# Mutating a minibinder against ferric enterobactin esterase

The target is ferric enterobactin esterase from Serratia rubidaea.

Target sequence: MHILPAARQGAAVSAQSTVAAGTVSRWLQAETAGQPAWWRQIAQRGTPVVEEHDRQQVRFTWLWRDPHGDERRSPIRRVYLDINGVTDHHSTEPSTLQRLAGTDIWHGSFLLPRDWRGSYSLIPVQDAQLPPLFSADRAQCRQQQRTWWISLFPLAIADPLNPYPAASTRIGQPLSLAQGRTPPISAPG

Starting binder: MIKIMSLLSDFRKQNPKESKNLIFIEDYRDDGKLFLVFRDLETGELWVYLVNFDDDDSYYFRLVRR

Modelled complex:
């Protein structure tokens, strides 16, 4: 028996990334999204970008610029977003960013408390690092998933556009820090 | 399986003063015990808490390293 009491206050936090269209960042709705000037504004603001949602929560939007370009040129097939204490990296389908089609933008959003502070990493992967077919046997599935996830550790990166100094785990894996304060530069639109 | 987000919520409720400057970095298991690791944003020091599980599904946090 290993069941924790349900975290009612964390329902919005425990929601996986994508939700209805109304949760998409205003930055991603700009016609300039993915252009160099747009990326310069993102870099000045810092990632994850923070936008107002309601009195208790803000929208965090993680953005990663694919150095290889759009889906026609890039070998990157997924970008895992591992937010410590928020996402579930024990899942057979851990949280990912999504590519904005036709661009070099990978994005993912979560609604989190205004006073939330946390750490995260990004793990861009190619075909060779995609998960295996997991066994239907629960114990074997867990072992396969653990082995697979650990195999991704050398690929983990701190977020290049995060304004805070990078941090690390006990064993030196890179992490970026985030909190709910809005950067001084206003969002476009 | 224990949901880390629930543990972090309870940690903040039980340790409101400490939580003001701590940011959660990672959890790990060692010898069947669960540890939560925080970084103090002002000092840069790591704080490690052991999660203790009592027999009745209650739990609490004990600082084991600073």
């Amino acid at each position: 028996m290993h069941i924790l009491p349900a975290a009612r206050q964390g329902a919005a936090v425990s929601a996986q990334s994508t939700v209805a269209a109304g949760t998409v960042s205003r930055w991603l709705q700009a016609e300039t999204a993915g252009q160099p000037a747009w990326w310069r504004q993102i870099a000045q603001r810092g990632t994850p970008v923070v936008e107002e949602h309601d009195r208790q929560q803000v929208r965090f939007t993680w953005l990663w610029r694919d150095p290889h370009g759009d889906e026609r040129r890039s070998p990157i097939r997924r970008v895992y977003l591992d937010i410590n204490g928020v996402t579930d990296h024990h899942s057979t389908e851990p949280s990912t960013l999504q590519r904005l089609a036709g661009t070099d933008i990978w994005h993912g959003s979560f609604l989190l408390p205004r006073d939330w502070r946390g750490s995260y990493s990004l793990i861009p992967v190619q075909d060779a690092q995609l998960p295996p077919l997991f066994s239907a046997d629960r114990a074997q599935c867990r072992q396969q998933q653990r082995t697979w996830w650990i195999s991704l550790f050398p690929l983990a990166i701190a977020d290049p556009l995060n304004p805070y100094p990078a941090a690390s785990t006990r064993i030196g894996q890179p992490l970026s820090l985030a909190q709910g304060r809005t950067p001084p530069i206003s969002a476009p639109g | 399986m224990i949901k880390i987000m629930s543990l972090l919520s309870d940690f903040r409720k039980q340790n409101p003063k400490e939580s003001k400057n701590l940011i959660f970095i990672e959890d790990y298991r060692d010898d069947g015990k669960l540890f939560l690791v925080f970084r103090d944003l002002e000092t840069g020091e790591l704080w490690v808490y052991l999660v203790n599980f009592d027999d009745d599904d209650s739990y609490y946090f004990r600082l084991v390293r600073r």

Every structure and binding outcome here is a computed prediction, with no experimental measurement behind it.

## Trial 1: isoleucine in place of Leu7, leucine in place of Tyr28, aspartate in place of Arg39

The binder's Leu7 has no lasting contact, Tyr28 rests against target Arg170, and Arg39 hydrogen-bonds to the target's Ser168 backbone. The prediction flags a large affinity loss. No reliable pose emerges. Losing an aromatic partner for the arginine and reversing a charge could both contribute.

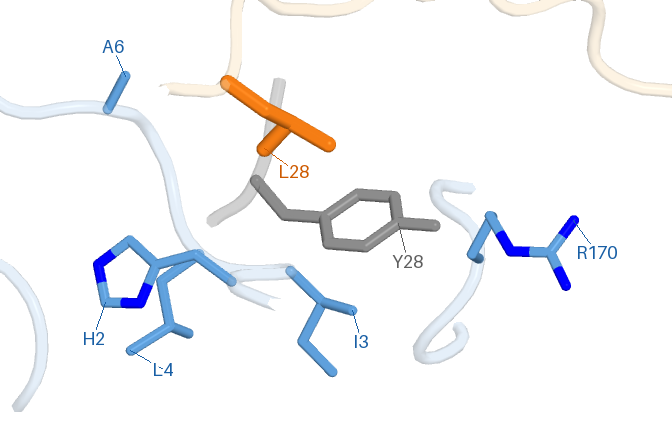
Leucine in place of Tyr28 near target Arg170, with the old side chain gray, the new one orange and target residues blue. Each close-up shows one of several predicted models, with close polar atoms joined by dashes; the description keeps to bonds found in a majority of the models.

## Trial 2: glycine in place of Ile23, leucine in place of Glu26

On the binder's first strand, Ile23 packs against target Arg117, Gly118 and Leu177, while Glu26 touches target Thr169 and Arg170, hydrogen-bonding to the latter's backbone. This is likely a far poorer binder than the incumbent, the best design so far. Its placement is uncertain. Glycine offers no side chain for packing, and leucine no polar group.

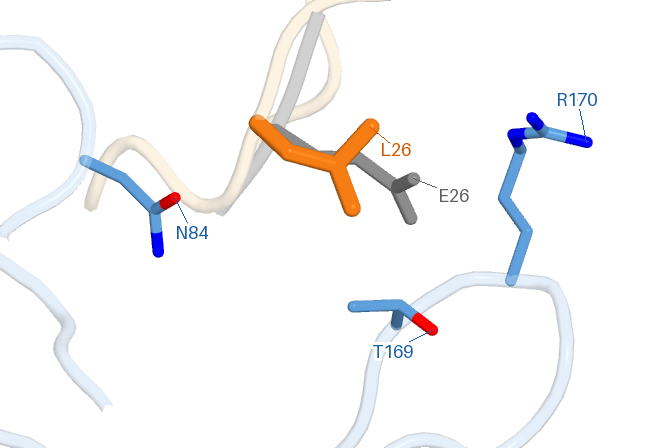
Leucine in place of Glu26, overlaid on the earlier pose near target Thr169 and Arg170.

## Trial 3: tyrosine in place of Lys20, histidine in place of Glu26

Binder Lys20, in the second helix, makes a backbone hydrogen bond with target Arg117; Glu26 lies against target Arg170. Following these mutations, the complex is predicted to be much less stable, and it has no dependable pose. Removal of the acid at 26 is a recurring suspect.

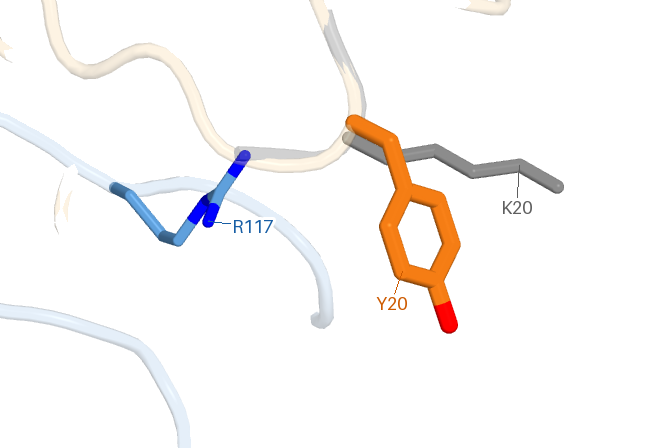
Tyrosine in place of Lys20, overlaid on the earlier pose beside target Arg117.

## Trial 4: phenylalanine in place of Ile25, aspartate in place of Tyr28

Binder Ile25 packs against target Leu175 and makes a backbone hydrogen bond with target Asn84; Tyr28 leans on target Arg170. The variant is dropped, with far weaker predicted binding. It cannot be placed confidently. The ring may be too bulky at 25, or Tyr28 may be missed.

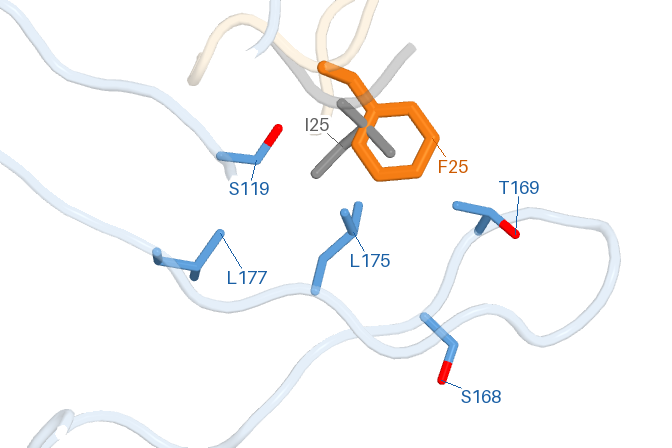
Phenylalanine in place of Ile25, near target Thr169, Leu175 and Leu177.

## Trial 5: glycine in place of Ile2, alanine in place of Ile4, tyrosine in place of Ile25

Binder Ile2 makes no stable contact, Ile4 grazes target Gly85, and Ile25 meets target Leu175. A large affinity loss is predicted, without a trustworthy pose. A ring at 25 is again suspect, although trimming the other isoleucines could unsettle the binder.

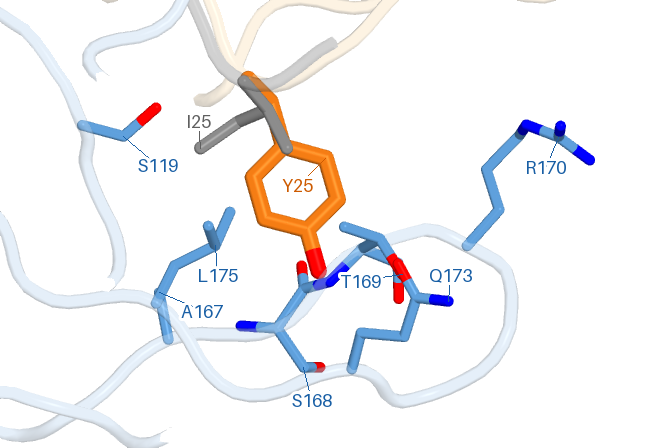
Tyrosine in place of Ile25, overlaid on the earlier pose near target Ala167 and Leu175.

## Trial 6: glutamine in place of Ile23, asparagine in place of Ile25, glutamate in place of Tyr28

These binder strand residues cover target Leu177, Leu175 and Arg170, respectively. The result is likely a much poorer binder than the incumbent. No convincing pose forms, plausibly because polar side chains suit the target's leucines badly.

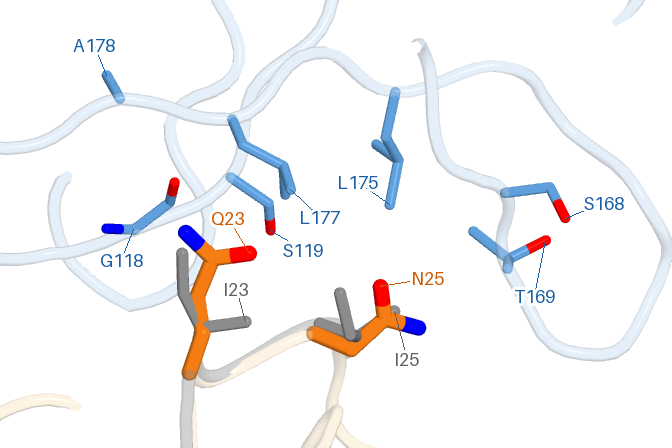
Glutamine and asparagine in place of Ile23 and Ile25, overlaid on the earlier pose near target Leu175 and Leu177.

## Trial 7: threonine in place of Lys13, leucine in place of Ile25

Binder Lys13, in the first helix, has no persistent contact; Ile25 engages target Asn84 and Leu175. The modelled complex is about equally stable, so the starting design stays. Binder Leu25 keeps both contacts and adds target Ala167, while Thr13 stays unengaged. The pose shifts, costing contacts with target Gly85 and Ser168, which may cancel any gain.

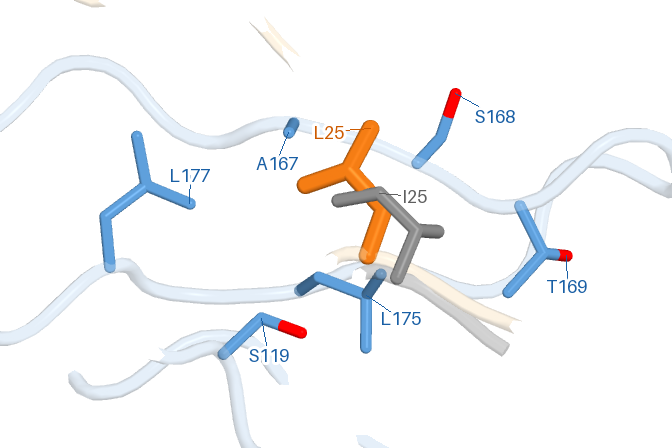
Leucine in place of Ile25, near target Ala167 and Leu175.

## Trial 8: phenylalanine in place of Ser9, lysine in place of Glu42

Neither binder residue, helical Ser9 or loop Glu42, touches the target consistently. The variant is a keeper, predicted to bind better, and becomes the incumbent.

Binder Phe9 only brushes target Asp115, and Lys42 remains unengaged, so their own contacts explain little. In a shifted pose, binder Met5 reaches target Leu112 and Pro113, and Arg12 bonds to the target's Asp115 backbone. Closer seating of the helix may outweigh the loss of binder Glu26's hydrogen bond and its packing on target Thr169.

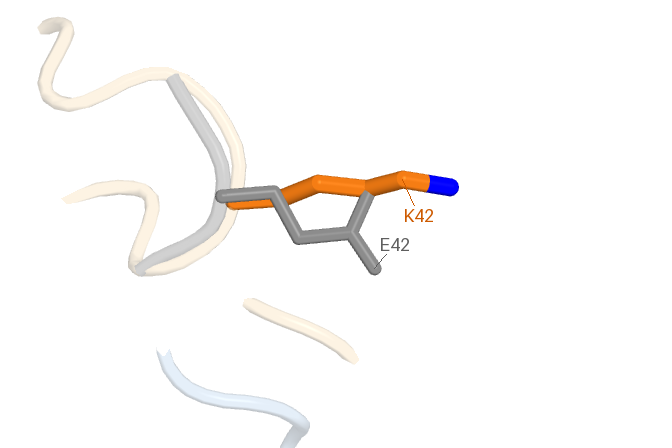
Lysine in place of Glu42, with the old binder overlaid on the new pose and no target residue close enough to draw.

## Trial 9: phenylalanine in place of Met5, lysine in place of Arg12

Binder Met5 packs against target Val86, Leu112 and Pro113. Binder Arg12 bonds to the target's Asp115 backbone but sits near the like charge of target Arg117. The prediction flags an affinity gain, and both mutations carry forward.

Binder Phe5 keeps the packing and adds target Gly85, including a backbone hydrogen bond. Lys12 adds a salt bridge to target Asp115, and Glu26 recovers its hydrogen bond as the pose moves. Fuller hydrophobic packing and better charge pairing may both help.

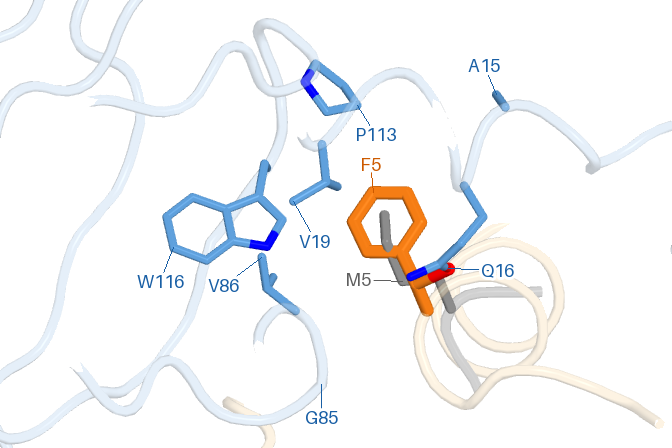
Phenylalanine in place of Met5, among target Gly85, Val86 and Pro113.

## Trial 10: phenylalanine in place of Lys12, isoleucine in place of Leu41, lysine in place of Leu46

Binder Lys12 pairs with target Asp115, loop residue Leu41 touches target Leu177, and strand residue Leu46 touches target Arg170. This is likely a better binder than the incumbent, and it takes over.

Binder Phe12 lies across target Asp115, Trp116 and Arg117, while Lys13 assumes the salt bridge. Binder Phe9 gains target Pro113, and Phe11 gains target Leu4. Ile41 just reaches target Gln179, and Lys46 holds no steady contact. The helix probably benefits from adding aromatic packing while retaining a charge pair, though no mutation is tested alone.

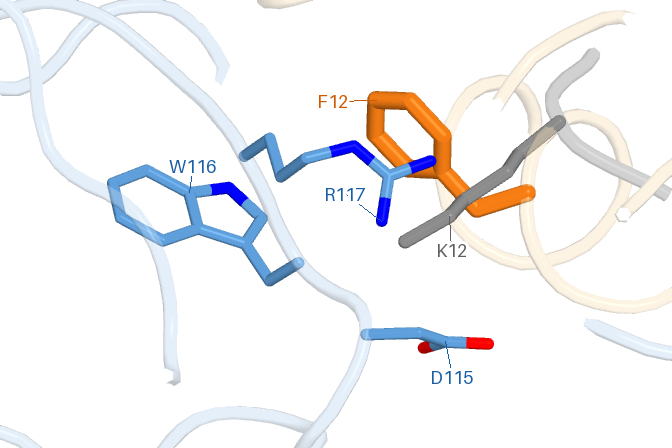
Phenylalanine in place of Lys12, against target Asp115, Trp116 and Arg117.

## Trial 11: leucine in place of Ile25, glutamine in place of Glu26

Binder Ile25 now makes backbone hydrogen bonds with target Asn84 and Ser119; Glu26 engages target Thr169 and Arg170. Following these mutations, the complex is predicted to be far less stable. Both positions keep their contacts, and Leu25 adds target Leu175, but binder Phe12 slips off target Asp115 and Trp116. Since leucine was tolerated earlier, the missing charge beside target Arg170 is the likelier cause.

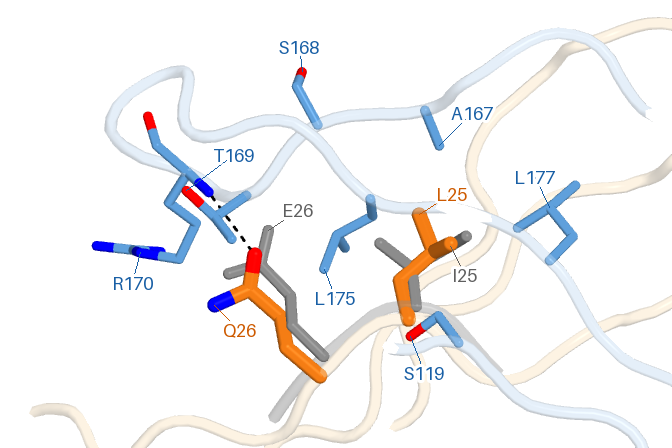
Leucine and glutamine in place of Ile25 and Glu26, near target Leu175 and Arg170.

## Trial 12: threonine in place of Phe11, histidine in place of Phe24

Binder Phe11 packs against target Leu4. Phe24 rests on target Asn84 and pairs its backbone with target Arg117 and Ser119. The variant is dropped, as predicted binding is far worse. Thr11 loses contact, His24 keeps only a bond to target Ser119, and the shifted pose pulls binder Phe5 off target Gly85 and Val86. The phenylalanines may help hold helix and strand in position.

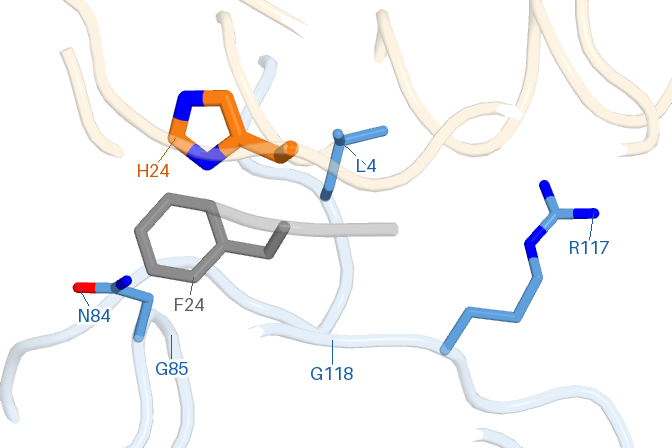
Histidine in place of Phe24, near target Asn84 and Arg117.

## Trial 13: serine in place of Glu26, arginine in place of Asp57

Binder Glu26 meets target Thr169 and Arg170, and loop residue Asp57 pairs its backbone with target Arg8. The flag is a large predicted affinity loss. No reliable pose remains. Each mutation removes an acid near a target arginine, and Arg57 may add repulsion.

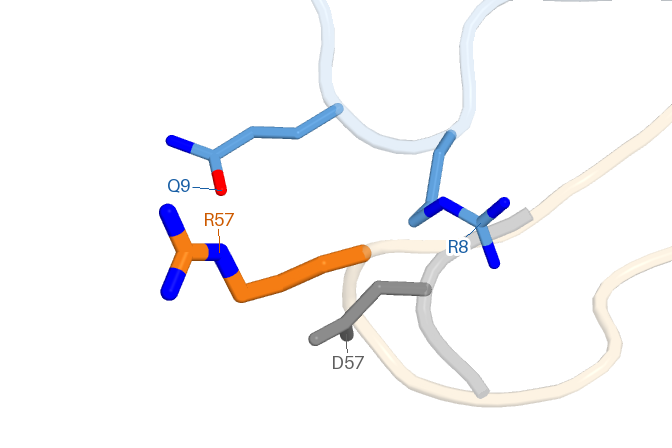
Arginine in place of Asp57, near target Arg8 and Gln9.

## Trial 14: serine in place of Asn15, phenylalanine in place of Arg62

Binder Asn15, in a loop, touches target Leu4 and bonds to the target's Pro5 backbone. Arg62, on the last strand, skims target His2 and Ile3. This is likely a far poorer binder than the incumbent. Binder Phe62 reaches target Met1, but Ser15 disengages, perhaps being too short, and Phe9 and Phe12 both lose packing.

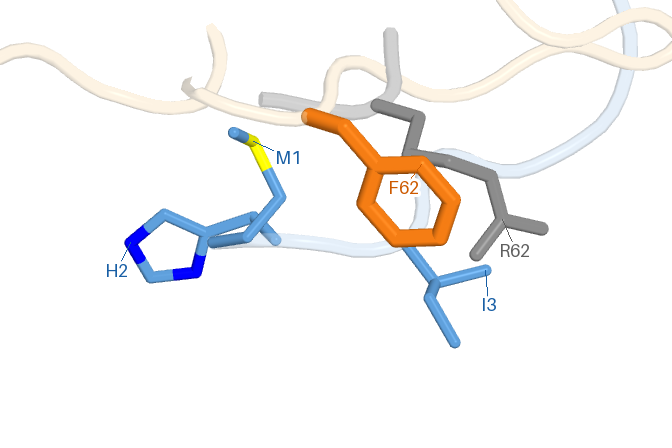
Phenylalanine in place of Arg62, near target Met1, His2 and Ile3.

## Trial 15: arginine in place of Phe12, aspartate in place of Lys20, tryptophan in place of Asp57

Binder Phe12 covers target Asp115 through Arg117, Lys20 grazes target Arg117, and Asp57 bonds to target Arg8. The modelled complex is much less stable afterward. Binder Arg12 forms a salt bridge with target Asp115 but approaches target Arg117, probably with some repulsion. Asp20 makes a backbone bond with that arginine, Trp57 disengages, and Phe5 loses contacts as the pose shifts.

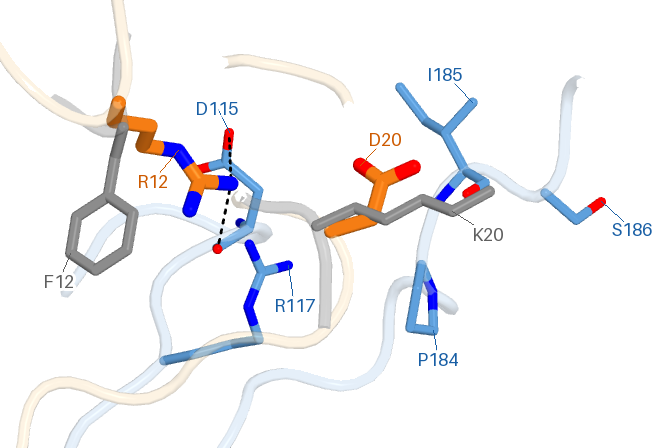
Arginine and aspartate in place of Phe12 and Lys20 near target Asp115 and Arg117, with the old binder overlaid on the new pose.

## Trial 16: alanine in place of Phe9, histidine in place of Ser19, isoleucine in place of Leu22

Binder Phe9 now packs against target Gly10, Val13 and Pro113; Ser19 and Leu22 hydrogen-bond to target Arg117. The variant is dropped for far weaker predicted binding. Binder His19 and Ile22 keep backbone bonds, and His19 reaches target Leu4, but Ser19's additional bond disappears. Ala9 loses contact, plausibly leaving a hydrophobic patch uncovered.

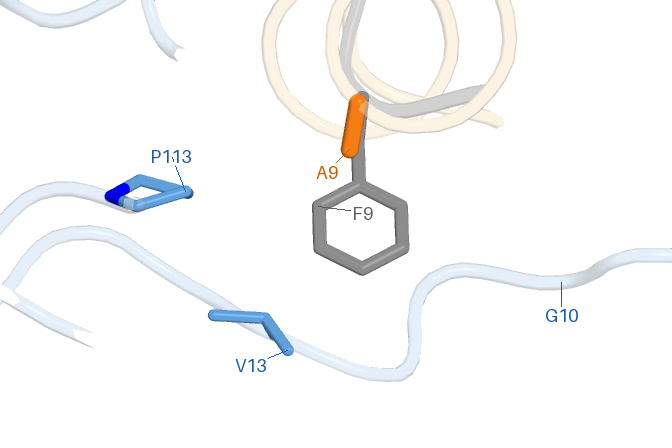
Alanine in place of Phe9, near target Gly10, Val13 and Pro113.

## Trial 17: valine in place of Ile23, leucine in place of Ile25

Binder Ile23 packs against target Arg117, Gly118 and Leu177; Ile25 bonds to target Asn84 and Ser119. An affinity gain is predicted, and both mutations are kept.

Those contacts persist, and Leu25 adds target Ala167 and Leu175. Binder Arg39 now bonds to the backbone of target Pro165 and Ala166. The smaller valine may let the strand settle closer. Leu25's presence in this gain also strengthens the suspicion against glutamine in trial 11.

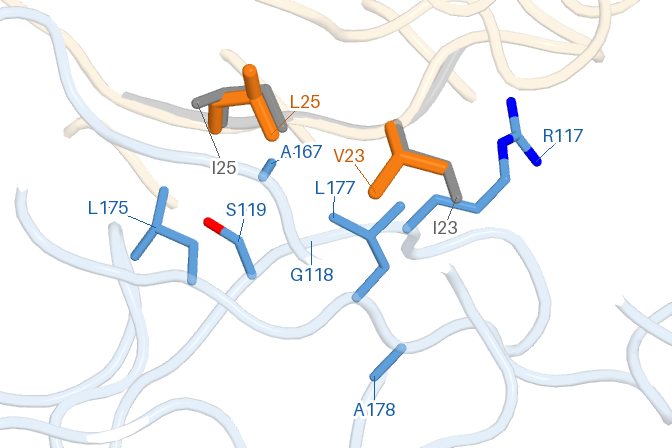
Valine and leucine in place of Ile23 and Ile25, near target Ala167, Leu175 and Leu177.

## What this target wants from a binder

The best design combines the mutations of trials 8, 9, 10 and 17, and is predicted to bind far better than the start, with a confidently modelled interface.

Final binder: MIKIFSLLFDFFKQNPKESKNLVFLEDYRDDGKLFLVFRDIKTGEKWVYLVNFDDDDSYYFRLVRR

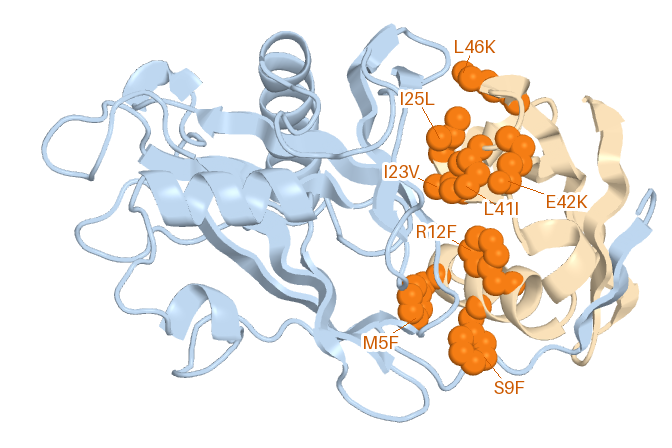
The final complex, with the target pale blue, the binder pale orange and side chains that differ from the start as orange spheres.

On the binder's first helix, the predictions favor phenylalanines: at 5 and 9 over the target's hydrophobic patch around Val13 and Pro113, at 11 against target Leu4, and at 12 across target Trp116 and Arg117. Binder Lys13 pairs with target Asp115.

On the first strand, they favor modest aliphatic side chains at 23 and 25, facing target Leu177 and Leu175, with Phe24 between them and Glu26 and Tyr28 beside target Arg170. Binder Asn15, Asp57 and the last strand hold the target's N-terminal segment, largely through hydrogen bonds to its backbone.

The predictions disfavor rings or polar groups at binder position 25, glycine or glutamine at 23, smaller residues at the interface aromatics, and removal of the acids at 26 and 57. Because mutations always come in groups, these preferences are inferences from combinations.